# Ranking minibinder variants against a bacterial gamma-butyrobetaine hydroxylase-like N-terminal domain-containing protein

Target sequence: MKCLMNNNEPKEFNLTDDGLILSFSKDRYLFPYRYLRLQCPCANCVEEMTGRNILNVDSVPDDIFIVDHLVIGNYAYQFLWSNADRCSTTGIYTYEMLKILAENDNAVRKL

Starting minibinder: GPMVFRSEEGGNRYVVAAQTNWRDPSYVSLILFRLENGELFVEAYNLSLRDDVEALFRERVREALPKLSERSVERAVREFREFLRSLQ

Modelled complex:
């Protein structure tokens, strides 16, 4: 009965100088901006047939940040990134993906 | 730091962001965003600091954000001017 999908909606959303803070359940997580950009699942960053990441890591600036965001339905954010690169200036990240990253990748810091 | 100008007017949402290009600081990376009737439009430019960069900025804002009010265009230009001064 407890929510399996869209109940992963973050309770806190805060764009800080150091990264994006999201809260899932009772835990708060800091997503560094450059890290989050590198996780983009879009077709210009991930080869559709293989899932291989085709984004050049060196093309992502150290000082990249999220300029703005849109809430997509009840399941995702679309982020607008500060510097254009070879891929897209936007990307859609589901709440489920963000939670999986937070719980499984040490690059996302639990606060 | 980077410049970010935001405006909400006429039911539309607008963002103008500028930042020194990380590969070549003689350029400014400019991102222009509008959300109109649920549709997202994004334009990106690199503007050379060797040019009349303020005039180019104004032109790009007007072209990409045609419904942005003249008052908001001039506010964005003023913020861009302050951003340019911060690069000195």
């Amino acid at each position: 009965m407890k929510c399996l999908m869209n109940n992963n909606e973050p309770k806190e959303f805060n764009l800080t100088d150091d990264g994006l803070i999201l809260s899932f359940s009772k835990d708060r997580y800091l997503f560094p901006y450059r890290y989050l950009r590198l996780q983009c699942p879009c077709a210009n960053c991930v080869e559709e047939m293989t899932g291989r990441n085709i984004l050049n890591v060196d093309s992502v600036p150290d000082d990249i940040f999220i300029v703005d965001h849109l809430v997509i339905g009840n399941y995702a954010y679309q982020f607008l990134w500060s510097n254009a690169d070879r891929c897209s200036t936007t990307g859609i990240y589901t709440y489920e993906m963000l939670k999986i990253l937070a719980e499984n990748d040490n690059a996302v810091r639990k606060l | 730091g980077p410049m970010v100008f935001r405006s909400e007017e006429g039911g539309n949402r607008y963002v103008v962001a500028a930042q020194t290009n990380w590969r070549d600081p003689s350029y400014v990376s400019l991102i222009l965003f509008r959300l109109e009737n649920g549709e997202l439009f994004v334009e990106a430019y690199n503007l050379s600091l060797r040019d009349d960069v303020e005039a180019l900025f104004r032109e790009r804002v007007r072209e990409a954000l045609p419904k942005l009010s003249e008052r908001s265009v001039e506010r964005a230009v003023r913020e861009f001017r302050e951003f340019l001064r911060s690069l000195q």

None of these binders was made or tested, so all structures and outcomes are computed rather than measured.

## Trial 1: P2V

Replacing the binder's loop residue P2 with valine ranked lower than the starting design. Neither version could be placed reliably on the target, so contacts could not explain the drop. The starting design remained the template, meaning the best design so far and the basis for the next trial.

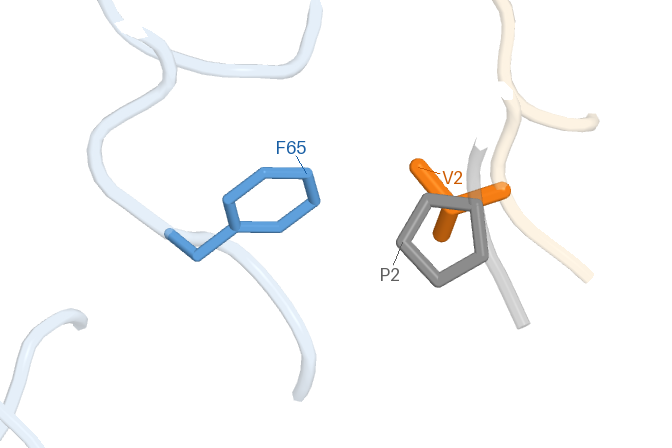
P2V beside target F65, with the old side chain in gray, the new one in orange and the target in blue. Each close-up shows one of several predicted models, with close polar atoms joined by dashes; the text goes by what most predictions agree on, which may be fewer bonds.

## Trial 2: W22F

W22F, which put a smaller aromatic ring in a binder loop, was predicted to be harmless. The binding mode was uncertain with either residue, so the tie said little about what this position needed. The mutation was not kept.

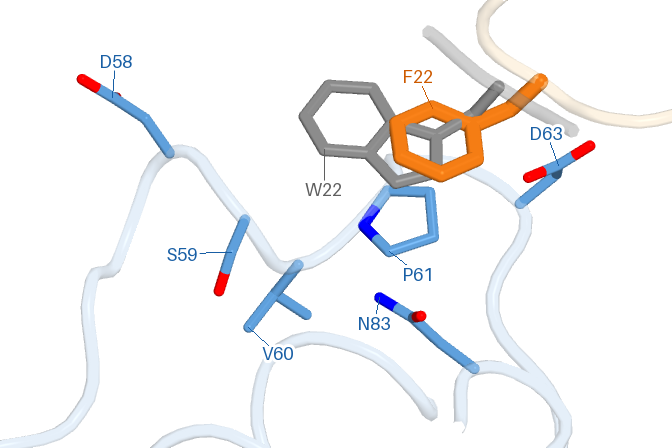
W22F with target D58, S59, V60, P61, D63 and N83.

## Trial 3: L35I

With L35I in its third strand, the binder ranked higher. The model now settled on a definite placement, in which I35 rested against L70 on a target strand.

Leucine and isoleucine are equal in size, but isoleucine branches at the beta carbon, next to the backbone, a shape that generally suits strands. It may have steadied the strand while giving target L70 a nonpolar partner. This variant became the template.

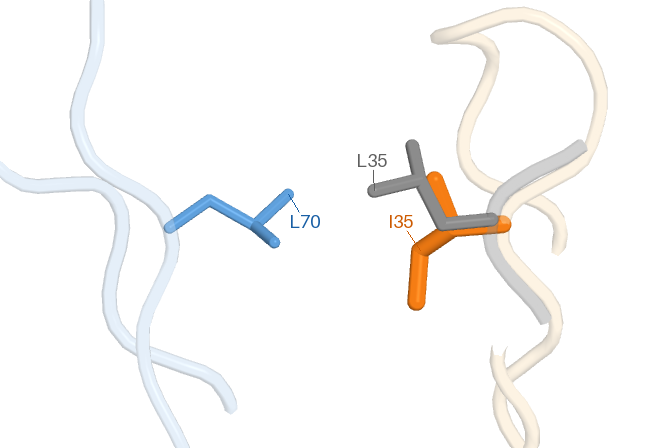
L35I next to target L70.

## Trial 4: W22H

Histidine in place of the binder's loop residue W22 was predicted to be harmful. In the new template, tryptophan lay across target V60, P61 and D62, whereas histidine reached only P61.

Elsewhere, binder V15 gained contact with target V67 and D68, and binder L40 with target L70. These additions apparently did not make up for the surface that the smaller, more polar ring left uncovered. The template kept W22.

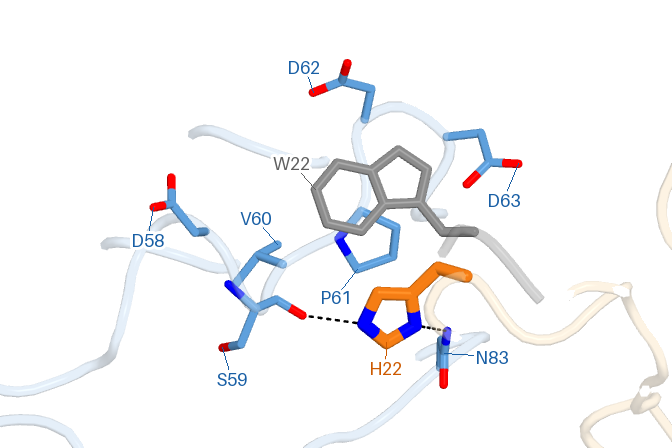
W22H with the target stretch from D58 to D63, along with N83.

## Trial 5: F33I and V42N

Combining F33I in the binder's third strand with V42N in its fourth ranked far lower. In the template, F33 sat against target L80 and T89, and V42 also touched T89. The variant had no dependable placement.

One mutation removed a broad aromatic surface, and the other introduced a polar amide that is generally less suited to a strand. Either could have disrupted this patch, and the trial did not separate them. Both were discarded.

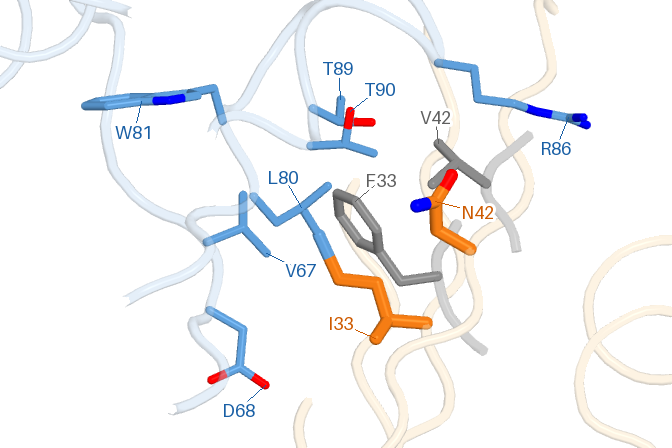
F33I and V42N among target residues including V67, L80, W81 and T89.

## Trial 6: V42S

The binder mutation V42S left the ranking about level. Where valine had packed against target T89, serine formed a hydrogen bond to it.

Threonine carries both a methyl and a hydroxyl group, so it can accept either kind of partner, and the exchange may have been roughly even. A polar residue was therefore tolerable at position 42, although this did not establish that asparagine had been. V42 stayed in the template.

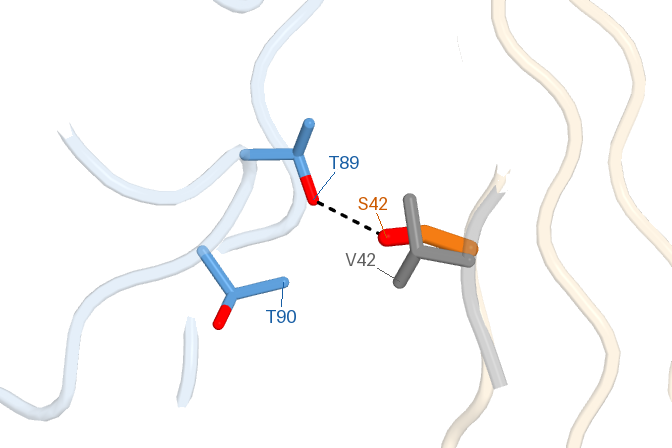
V42S beside target T89 and T90.

## Trial 7: W22Y

Tyrosine at the binder's loop position 22 ranked lower than tryptophan. W22 had covered target V60, P61 and D62, but with Y22 the binder's position became uncertain.

Together with W22H, this suggested that a smaller aromatic ring could not stand in for tryptophan in this template. The earlier tie for W22F was not directly comparable, since it came from a design with no settled interface to lose. W22Y was dropped.

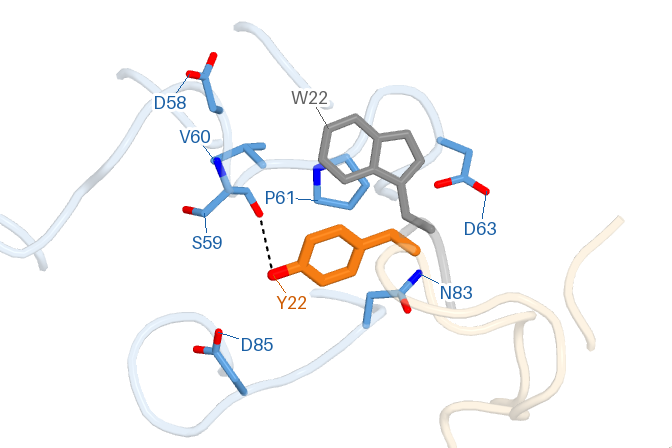
W22Y with target residues including S59, V60, P61, N83 and D85.

## Trial 8: A17V

In the binder's second strand, A17V was predicted to be harmless. Alanine and valine both touched target V67, but the surrounding contacts shifted.

Binder Q19 exchanged its hydrogen bonds to target D63 and S82 for bonding to the S82 backbone. Binder I31 gained contact with target N83, while binder R6 lost its salt bridge to target D68. The gains and losses seemed to cancel, and A17 was retained.

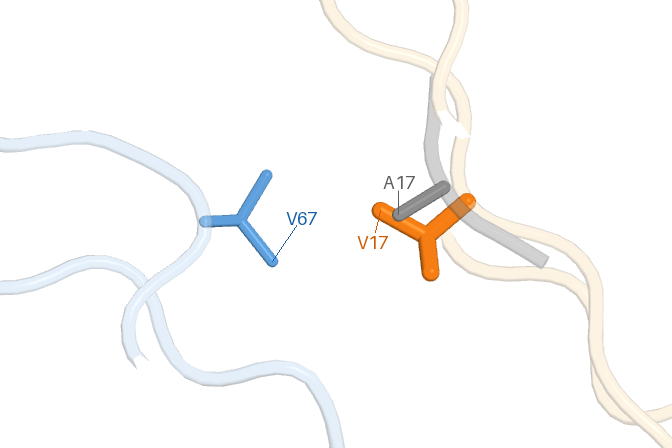
A17V next to target V67.

## Trial 9: R13P

R13P, also in the binder's second strand, was predicted to be very harmful. R13 had formed a salt bridge with target D68 and a hydrogen bond to the backbone of target H69. With proline, no convincing bound arrangement emerged.

Proline has no positive charge, lacks a backbone NH and fits poorly within most strands. The damage could thus have come from lost contacts, a distorted strand or both. The template was unchanged.

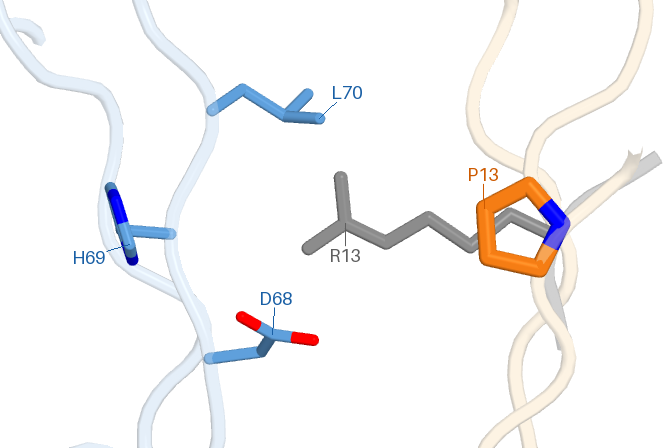
R13P with target D68, H69 and L70.

## Trial 10: L40V

Shortening L40 to valine in the binder's fourth strand ranked far higher. Leucine had contacted target L80 and T90. Valine kept L80 and met L70 instead of T90, so it lay against leucines of the target's strands, including the one used by binder I35.

As with L35I, a beta-branched residue had replaced a strand leucine. A steadier strand and a closer nonpolar fit were plausible reasons, though the modest contact change alone did not explain so large a gain. L40V joined L35I in the template.

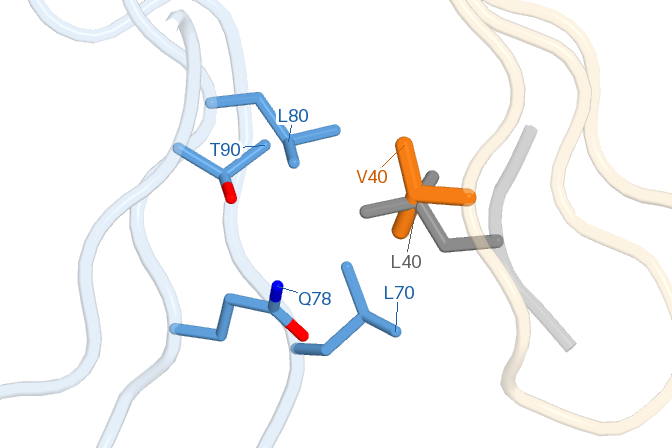
L40V among target L70, Q78, L80 and T90.

## Trial 11: E59R

Reversing a charge in the binder's first helix with E59R made no appreciable difference to the ranking. Neither glutamate nor arginine made lasting contact with the target, which probably explained the indifference. The mutation was not carried forward.

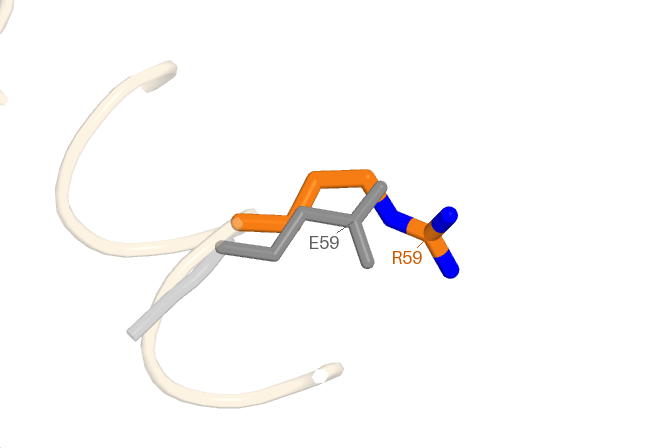
E59R, with no target residue near enough to be drawn.

## Trial 12: A17R

The variant carrying A17R in the binder's second strand ranked far lower. Alanine's methyl group had rested on target V67, and with arginine the complex could no longer be modelled with confidence.

Valine had been tolerated here in the previous template, so the site seemed to have a little spare room. A long, charged side chain was probably too much to accommodate against a nonpolar partner. A17 stayed.

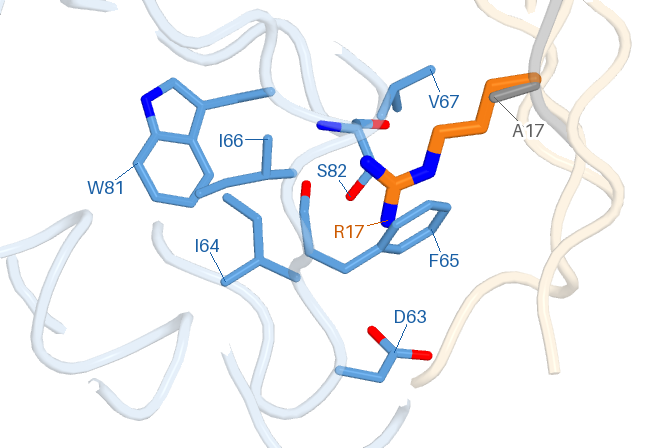
A17R laid onto the earlier design's pose, with target residues including F65, V67, W81 and S82.

## Trial 13: R13K and I31V

Together, R13K in the binder's second strand and I31V in its third were predicted to be harmless. Lysine preserved the salt bridge to target D68 but lost the hydrogen bond to the H69 backbone. At binder position 31, valine still touched target S82 and met A84 in place of T89.

Each mutation conserved the basic chemistry, a positive charge in one case and a branched nonpolar side chain in the other, which may be why the pair was tolerated. Neither was adopted.

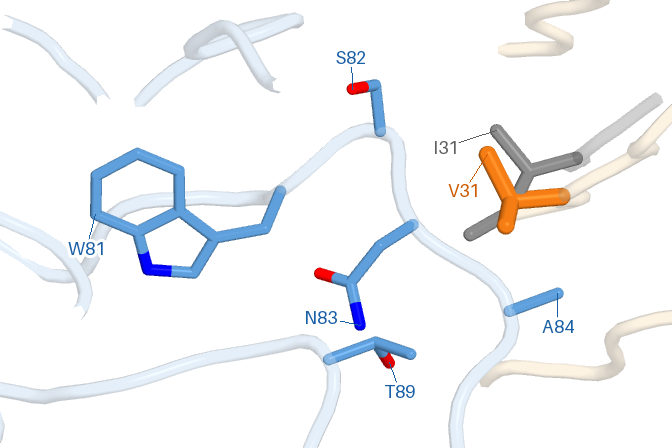
I31V with target W81, S82, N83, A84 and T89.

## Trial 14: Q19W and W22M

Pairing Q19W in the binder's second strand with W22M in the nearby loop was predicted to be helpful. Q19 had hydrogen-bonded to target D63 and S82 and touched F65. Tryptophan gave up those bonds and lay against F65 and S82. Meanwhile, W22 had been resting on target S59, V60 and P61, but methionine found no consistent partner.

Elsewhere, binder V42 gained contact with target A84. Binder V4 lost contact with target F65, binder I31 with target T89, and binder R6 with the backbone of target V67.

A broad ring against F65 may have outweighed these losses and made the loop contacts dispensable, but neither mutation was tried alone, so the credit belonged to the pair. Both entered the template.

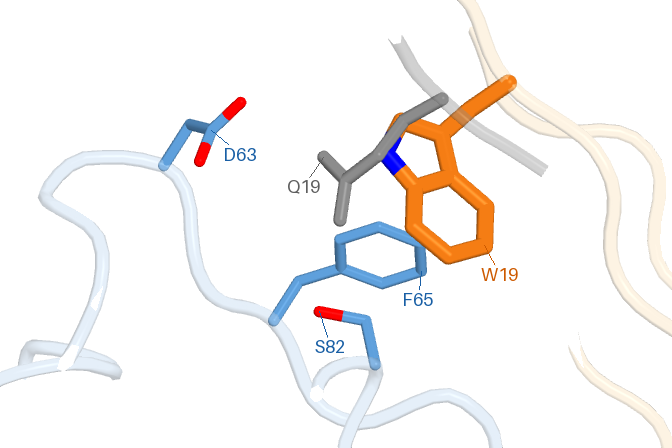
Q19W beside target D63, F65 and S82.

## Trial 15: V4I and W19L

The design ranked far lower with V4I in the binder's first strand and W19L in its second. I4 made fuller contact with target V67, which V4 had only grazed. L19, however, scarcely reached target F65 and S82, where tryptophan had sat. Binder R6 regained its hydrogen bond to the target V67 backbone, and binder V42 lost contact with target A84.

Losing the large ring at position 19 was the likelier cause, though V4I could have contributed. Neither mutation was kept.

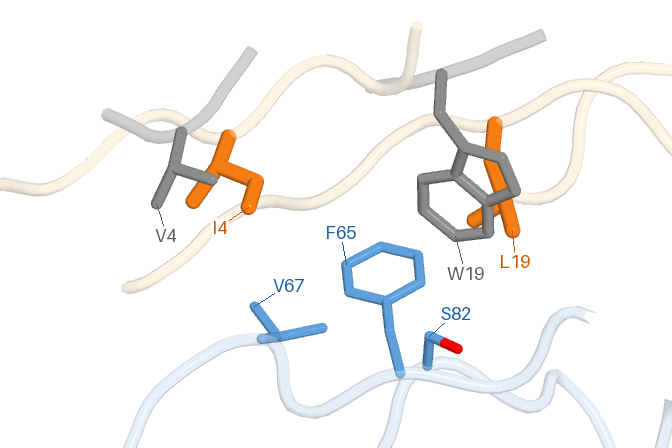
W19L and V4I with target F65, V67 and S82.

## Trial 16: S29A and I31S

S29A and I31S, both in the binder's third strand, were predicted to be harmful as a pair. Position 29 had no persistent target contact before or after. I31 had packed against target S82 and A84, whereas serine formed a hydrogen bond to the S82 backbone. Binder V4 also gained packing on target V67, and binder F33 on target A84.

Since valine had been tolerated at position 31 in another pair, branched nonpolar bulk may have mattered more there than a hydrogen bond. An effect of S29A on the strand could not be excluded. The template stood.

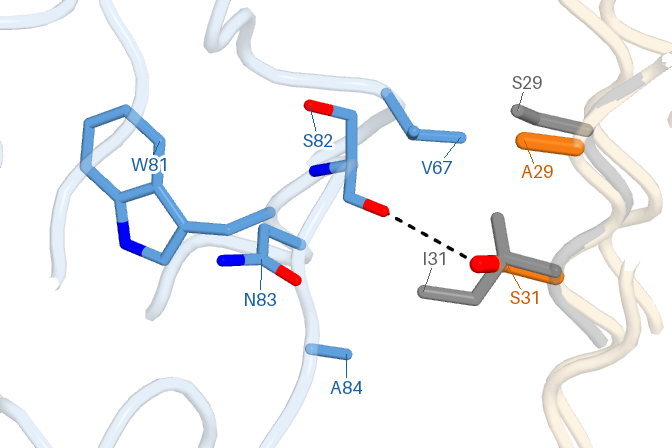
I31S and S29A with target V67, W81, S82, N83 and A84.

## The best design: Q19W, W22M, L35I and L40V

The template from trial 14 was the best design overall. It ranked far higher than the start and had a confidently predicted interface.

Final sequence: GPMVFRSEEGGNRYVVAAWTNMRDPSYVSLILFRIENGEVFVEAYNLSLRDDVEALFRERVREALPKLSERSVERAVREFREFLRSLQ

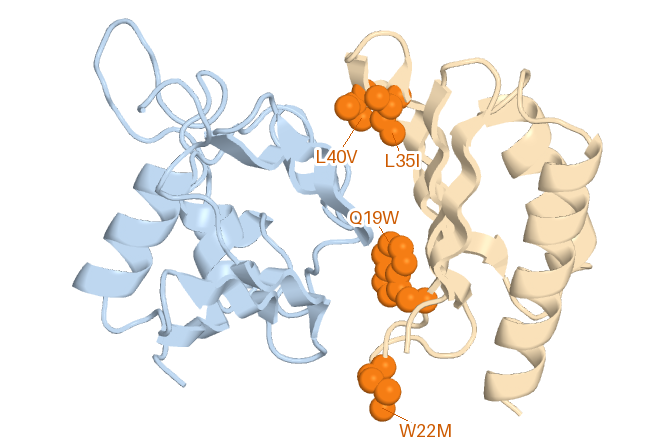
The whole final complex, with the target in pale blue, the binder in pale orange and the side chains that differ from the start as orange spheres.

## What the predictions favored for this target

The predictions favored a nonpolar binder sheet laid over target V67, L70 and L80. Binder F33 covered V67 and L80, I35 met L70, and V40 met L80 and T89. The clearest evidence was at binder positions 35 and 40, where beta-branched residues each ranked above leucine. Binder position 17, facing target V67, suited a small nonpolar residue, either alanine or valine.

Target D68 was paired with positive charges from binder R6 and R13. R13 also reached the target's H69 backbone and L70, though lysine appeared to be an acceptable substitute.

Along the target's loops, the favored design placed binder W19 against F65 and S82, with binder P2 also on F65 and binder I31 on S82 and A84. Binder position 42, beside target T89, accepted valine or serine. The apparent preferences for a large ring at 19, a branched nonpolar residue at 31 and phenylalanine at 33 rested on paired mutations and were less certain.

The changes to avoid in the binder were proline at 13, arginine at 17, valine at 2 and the pairs that shrank 19, 31 or 33. Histidine and tyrosine at 22 were also disfavored while W22 lay on the target, although the best design, with W19 and M22, did without that contact.